# Reading a nanobody interface one change at a time

The target is N-formylglutamate amidohydrolase from Burkholderia.

Target sequence: MYDEDGGQIYRGDGPILVAAPHVGTAIPDELLALRAWHAVRQVRVDPGGTRLQEAAVARGMSCIAARMHPCVIDVNMAADHQSLASELGRSALCRPHSPAGENLYGGVAQPSEVEVARRVRRYWTPYHETLAGELKRLRDLHGDVLLVVPHASSRLSPFQYLSGASDCNVGTNRGASCDKLLVNTLTKSVQRGGRSWVVNGKLADSFAAQHYGRPAAGIHVVELEVAGKWRDACETAPAVASIASEFDALLGRLLDALSTLAHADGA

Starting nanobody, numbered sequentially along the chain: EVQLQASGGGLVQAGGSLRLSCAASRSIGNAKATGWYRQAPGKQRELVASIRSVGDTNYPDSVKGRFAISRDNAENTVYLQMNSLKPEDTAVYYCNTKDFLDEEFWGQGTQVTVSS

Here is the predicted structure of the unmutated complex.
Amino acid sequence: MYDEDGGQIYRGDGPILVAAPHVGTAIPDELLALRAWHAVRQVRVDPGGTRLQEAAVARGMSCIAARMHPCVIDVNMAADHQSLASELGRSALCRPHSPAGENLYGGVAQPSEVEVARRVRRYWTPYHETLAGELKRLRDLHGDVLLVVPHASSRLSPFQYLSGASDCNVGTNRGASCDKLLVNTLTKSVQRGGRSWVVNGKLADSFAAQHYGRPAAGIHVVELEVAGKWRDACETAPAVASIASEFDALLGRLLDALSTLAHADGA
Amino acid sequence: EVQLQASGGGLVQAGGSLRLSCAASRSIGNAKATGWYRQAPGKQRELVASIRSVGDTNYPDSVKGRFAISRDNAENTVYLQMNSLKPEDTAVYYCNTKDFLDEEFWGQGTQVTVSS
């Protein structure tokens, strides 16, 4: 297991990589000296991402997980995104508010530009170097690779949105990051589990799909938010076994669909 | 996909200075590296400056101490400050960016001519 500033990695041999940017819990000691960060430490960040990662590891699939709590730095945001200019915190690289709405920096300032650059250098860049390296390795082995990015960024904002009846939000960079067969397989699997879904609503512009999605070159990216009742089920002990089976089936169906993409029309 | 536009070339006397600009259609702060290359007639394209996402810069000995690369993330622009120019610096200058998948994207070149 690779355990560096960029996160933890498990290297499998299959063509699916799960990258979980919001499962990290590490908070630097200097931030824990600030009272607001104690409440942040108690927040469950992405239980859906945790369950998906567990299912992927059980199948011998590659996984990367961010070490840092996403309020410290959200590695699924653009590195130059101006969190200091963000008025609502919904698109923040370094979030100014806790999920409960408490100001994390005393109300006066977000981290300085120098501190943000330091966090990018220490956490963001190594995470993306590791992620890109594994994507390239798997694409070289298999021709087509699927990156699945679970995240819960809407749960980290004090300005939570009603997702309507949606249990599942899917991002494909407005259709540019992933072959349609894989997207359809994902939504059908979610619907078969009795879960509602939306494609390219609030996740239409998510970073990993934009940055890594190269389906014509064999790199497919889908972003996935486990929300609503689906998220609730991921948190309860009585549902853990059925949730594990549900994510295993999802990954199996995606793997089957991915295997059919090796074809000559790209020649 | 990143679109790059290089500008700022021209004719300059030996010992003079020029500043090249490379405007990007998307954020360059998310790239693995951004750099400047040059190609003189009959020669291979060569690196003259690069800047990594972490801010590290790299220069070949032929320009070290005379050229400086910098980045303005707010303007999505990379600059090459060229000082103490020599006739052998005459070339077409190209900017490029490399993503974390090592894909390279190139701008059109801008001509720099240094008269003796």

Every structure here, and every shift in binding, is computed by a prediction model; none of it has been measured.

## 1. G29I

G29 sits in CDR1, the nanobody's first binding loop. With no side chain, it makes only slight contact with target residues A79 and D80. The change adds a branched, greasy side chain. Is G29I tolerated without loss of predicted affinity?

Result: Yes, and predicted affinity even improves. I29 now rests against A79 and D80, although F100 elsewhere in the binder gives up its contact with target H211. Probably the added nonpolar surface fills space that glycine left empty. I29 joins the current lead.

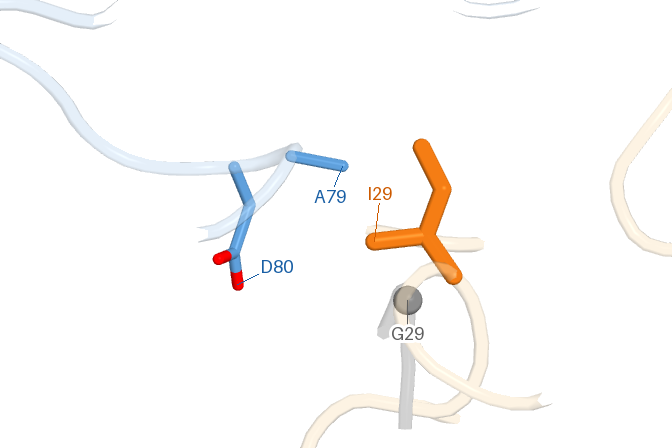
Close-up of G29I, with the old side chain in gray, the new one in orange and target residues A79 and D80 in blue. These views use one predicted model apiece and draw its polar contacts as dashes; the description keeps to bonds found in a majority of the models.

## 2. V54T

V54, in CDR2, lies against target R121 and T125, and its backbone hydrogen-bonds to R121. Threonine is similar in size but carries a hydroxyl. With V54T, is predicted binding to the target tightened or loosened?

Result: Seemingly neither; the prediction is about level with the current lead, which stays as it was. T54 keeps all of V54's contacts, and binder R52 picks up a salt bridge with target E129. The similar size of the two side chains may explain the easy swap. The extra salt bridge brings no visible benefit.

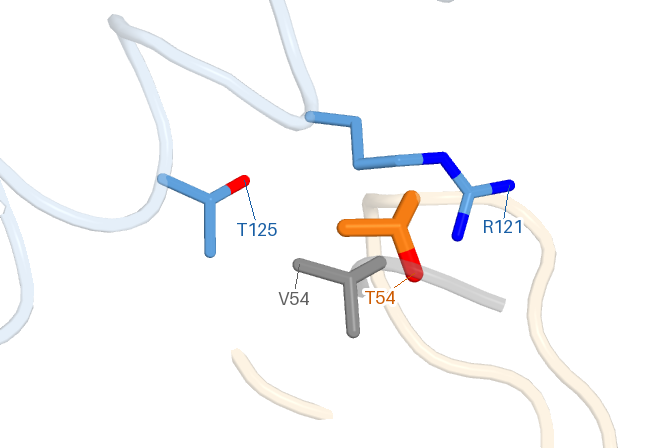
Close-up of V54T with target residues R121 and T125.

## 3. F100M

F100, in CDR3, lays its aromatic ring among target residues W124, T125, H128 and E129. Methionine is also nonpolar, but flexible and without a ring. Which direction does the predicted affinity for the target move with F100M?

Result: Downward, and by a large margin. F100 stays in the current lead. The model cannot place M100 with confidence, so its contacts can't be read. Since methionine is still greasy, the likely loss is the aromatic ring itself, beside W124 and H128.

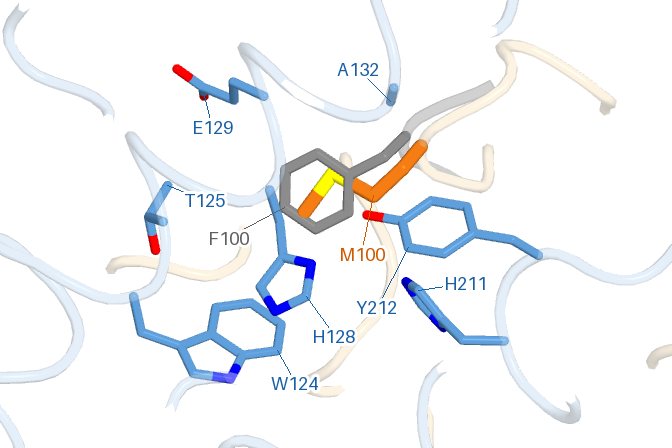
Close-up of F100M with target residues W124, T125, H128, E129, A132, H211 and Y212.

## 4. I29Y

Back to CDR1, where I29 in the current lead rests against target A79 and D80. Tyrosine offers a larger, aromatic side chain with a hydroxyl at its tip. Is I29Y tolerated without loss of predicted affinity?

Result: No, some predicted affinity is lost, and I29 is kept. The position of Y29 is too uncertain to say what it touches. One plausible reading is that tyrosine is too bulky for a site that isoleucine fills well.

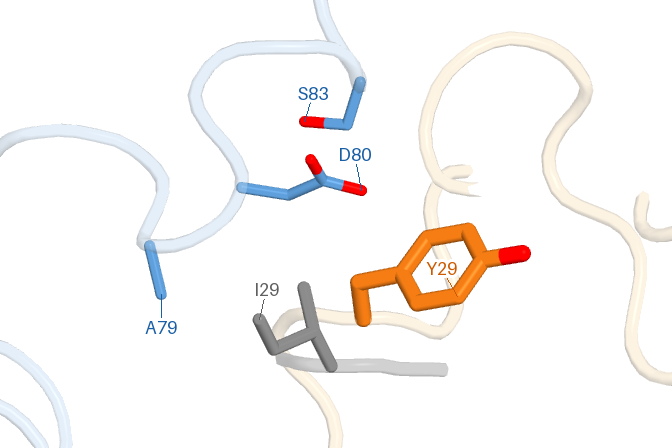
Close-up of I29Y with target residues A79, D80 and S83.

## 5. L101I

L101, in CDR3, is surrounded by target residues A132, K136, Y212, R214 and I219. Isoleucine has the same atoms as leucine, but branches closer to the backbone. With L101I, is predicted binding tightened or loosened?

Result: Loosened, by the look of it, and heavily. The current lead keeps L101. No reliable placement emerges for I101. Because size and greasiness are nearly unchanged, shape is the likely culprit: this site seems to suit leucine's branching in particular.

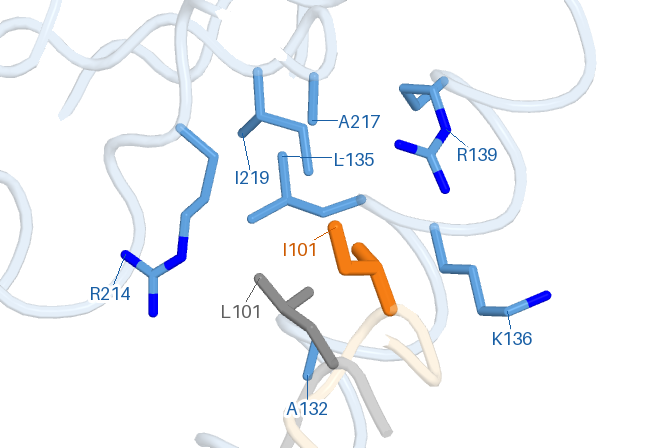
Close-up of L101I with target residues A132, L135, K136, R139, R214, A217 and I219.

## 6. N30D

N30, in CDR1, sits against target A78, W124 and F207, and its side chain hydrogen-bonds to the backbone of A79. Aspartate is almost the same size but negatively charged. Which way does predicted affinity move with N30D?

Result: Downward, steeply, so N30 remains. D30 has no dependable position in the model, and its contacts are unknown. The new charge is the obvious suspect, since target D80, also negative, is close by.

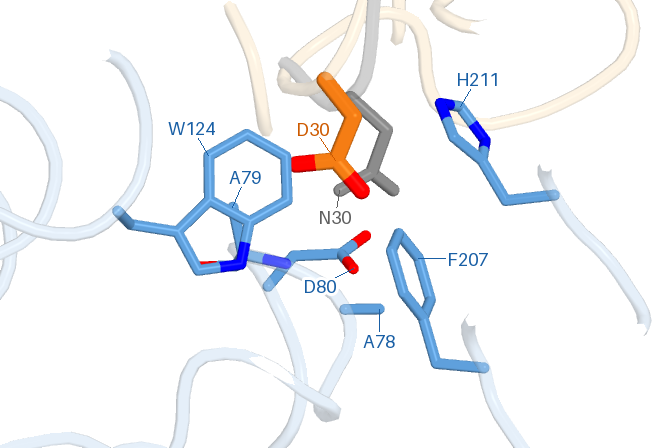
Close-up of N30D, the variant laid onto the earlier design's pose, with target residues A78, A79, D80, W124, F207 and H211.

## 7. S53N

S53, in CDR2, hydrogen-bonds to target T125. Asparagine is also polar and uncharged, but longer. Is S53N tolerated without loss of predicted affinity?

Result: Yes, and predicted affinity even improves, so N53 enters the current lead. N53 keeps the hydrogen bond to T125, while binder R52 forms a salt bridge with target E129. That same salt bridge appeared with V54T without any gain, so it is not a full explanation. Asparagine's greater size may simply suit the contact with T125 better.

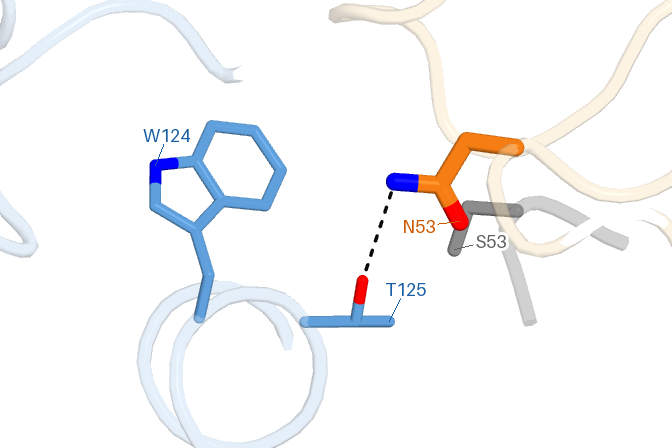
Close-up of S53N with target residues W124 and T125.

## 8. S27D

S27, in CDR1, hydrogen-bonds to target D80. Aspartate is larger and carries a negative charge. With S27D, is predicted binding tightened or loosened?

Result: Loosened, by the look of it; S27 stays. D27 sits against D80 with no hydrogen bond between them, and binder N30 loses its own hydrogen bond to D80. Two negative charges side by side probably repel each other.

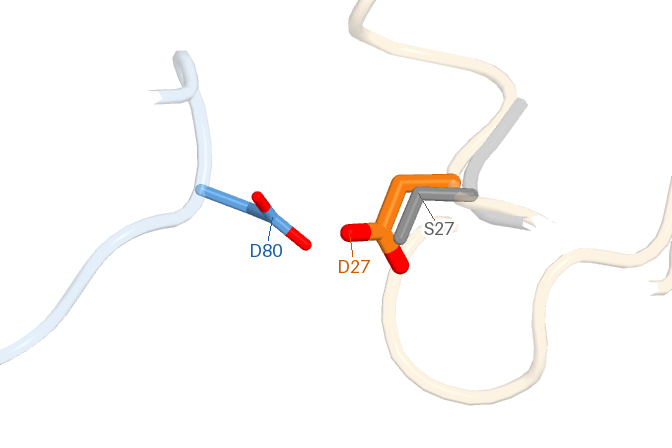
Close-up of S27D with target residue D80.

## 9. A31Y

A31, in CDR1, has no steady contact with the target. Tyrosine brings a large aromatic ring to the position. In which direction does predicted affinity move with A31Y?

Result: Upward, and Y31 becomes part of the current lead. Its side chain now lies against target H211. The likely benefit is a new contact between two aromatic rings where alanine was too small to reach.

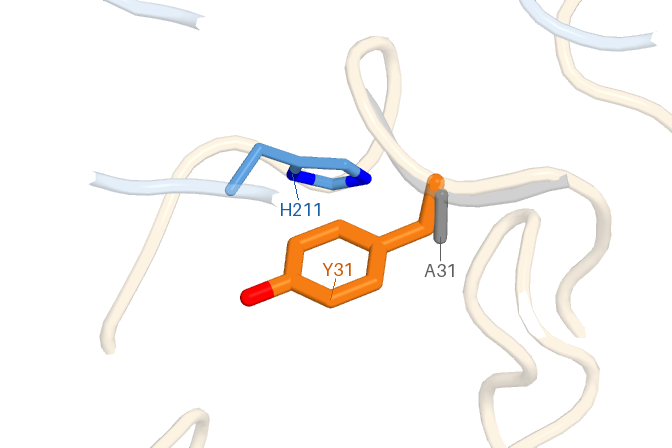
Close-up of A31Y with target residue H211.

## 10. D102L

D102, in CDR3, forms a salt bridge with target K136. Leucine is close in size but greasy and uncharged. Is D102L tolerated without loss of predicted affinity?

Result: No, predicted affinity falls, and D102 is retained. L102 makes only marginal contact with K136, and the hydrogen bond from N30's backbone to target H211 also disappears. Leucine cannot pair with a positive lysine, which probably accounts for at least part of the drop.

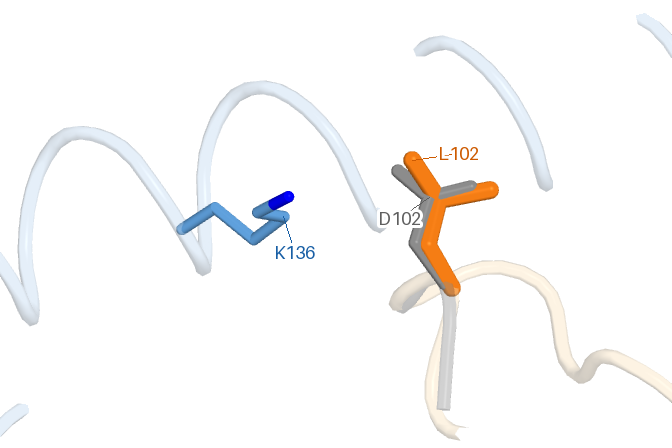
Close-up of D102L with target residue K136.

## 11. N53S

This change puts the starting residue back at position 53, where N53 in the current lead hydrogen-bonds to target T125. With N53S, is predicted binding tightened or loosened?

Result: Loosened, it appears, so N53 stays. S53 now only grazes T125, and the hydrogen bond is gone. Serine is probably too short to hold this contact dependably. The result agrees with the earlier gain from S53N.

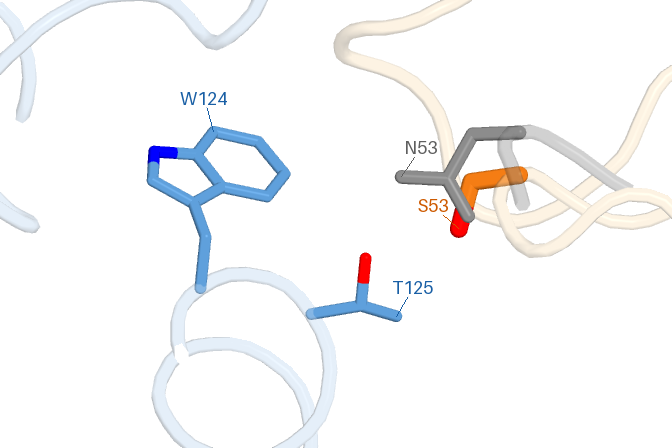
Close-up of N53S with target residues W124 and T125.

## 12. S27N

S27 still hydrogen-bonds to target D80. Asparagine is larger than serine but, unlike aspartate, neutral. Which direction does predicted affinity move with S27N?

Result: Nowhere; it stays about put, and the current lead is unchanged. N27 keeps the hydrogen bond and adds surface contact with D80. Elsewhere, F100 gains a contact with target Y212, while N30's backbone loses its hydrogen bond to H211. A neutral polar group seems to be what matters beside D80.

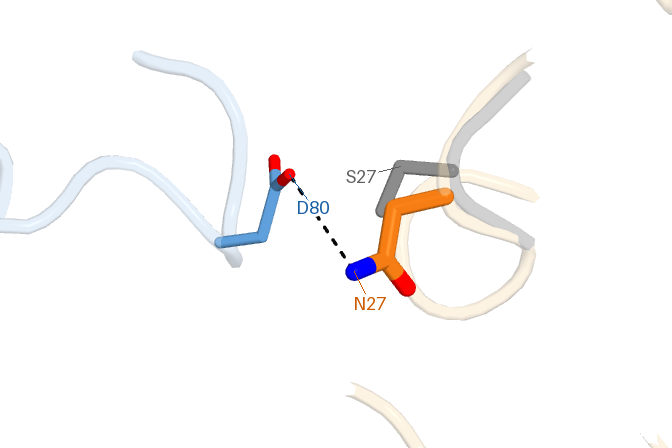
Close-up of S27N with target residue D80.

## 13. F100T

F100 again lies among target W124, T125, H128 and E129. Threonine is much smaller, and polar. Is F100T tolerated without loss of predicted affinity?

Result: No, a great deal of predicted affinity is lost, and F100 is kept. T100 cannot be placed confidently. Like methionine, threonine has no aromatic ring, and here much of the bulk goes too.

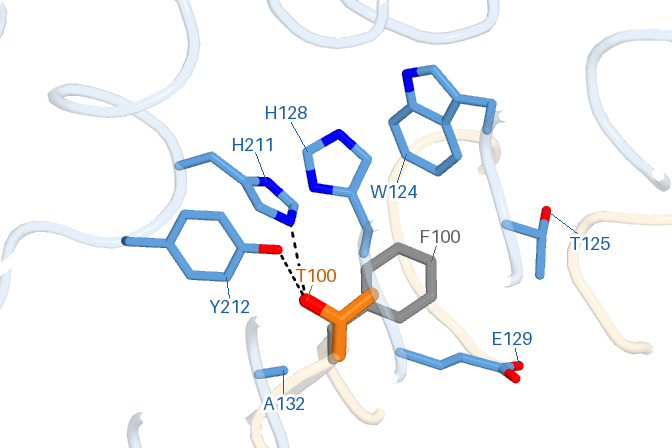
Close-up of F100T with target residues W124, T125, H128, E129, A132, H211 and Y212.

## 14. N30V

In the current lead, N30 touches target A78 and F207. Its side chain hydrogen-bonds to D80 and to the backbone of A79, and its own backbone hydrogen-bonds to H211. Valine is nonpolar. With N30V, is predicted binding tightened or loosened?

Result: Loosened, by the look of it, so N30 stays. V30 rests against A78 and A79, but all those hydrogen bonds are gone. S27 and D99 gain contacts with D80 and H211, while binder K32 ends up near target K136, positive beside positive. The missing polar side chain is the likeliest cause.

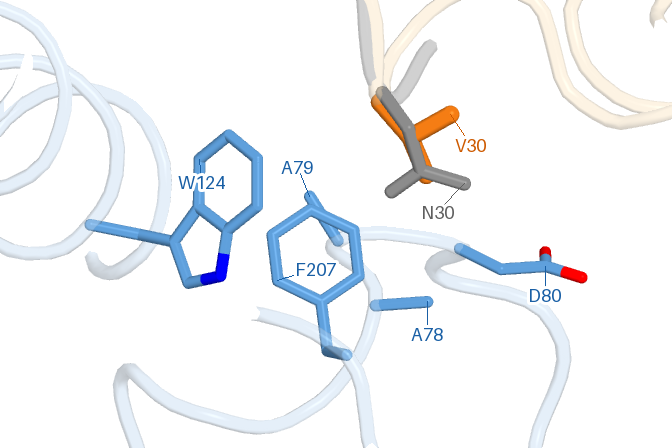
Close-up of N30V with target residues A78, A79, D80, W124 and F207.

## The final design

The best design is the current lead with G29I, S53N and A31Y together. It is predicted to bind far better than the start, with moderate confidence in the modelled interface.

Final nanobody sequence: EVQLQASGGGLVQAGGSLRLSCAASRSIINYKATGWYRQAPGKQRELVASIRNVGDTNYPDSVKGRFAISRDNAENTVYLQMNSLKPEDTAVYYCNTKDFLDEEFWGQGTQVTVSS

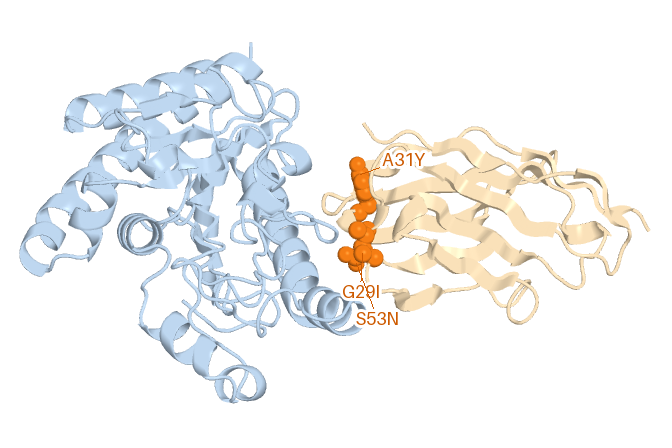
The whole final complex, with the target in pale blue, the binder in pale orange and the changed side chains as orange spheres.

## What this target wants from a binder

The predictions favor an aromatic ring at F100, facing W124 and H128, and leucine at 101, among A132, Y212 and I219. These two CDR3 positions appear to carry much of the interface: every replacement tried there is predicted to cost heavily.

Around target D80, they favor neutral polar side chains. N30 should stay asparagine, and position 27 accepts serine or asparagine; a negative charge is best avoided at both. Position 29 favors a mid-sized greasy side chain over glycine or tyrosine, and position 31 favors tyrosine against H211.

In CDR2, asparagine at 53 suits T125 better than serine, while 54 accepts valine or threonine. At 102, a negative charge to meet K136 is preferred over a greasy side chain. The model also pairs D99 and E103 with R214, and D56 with R121. Those residues were never varied, so their importance remains open, but keeping them is the cautious choice.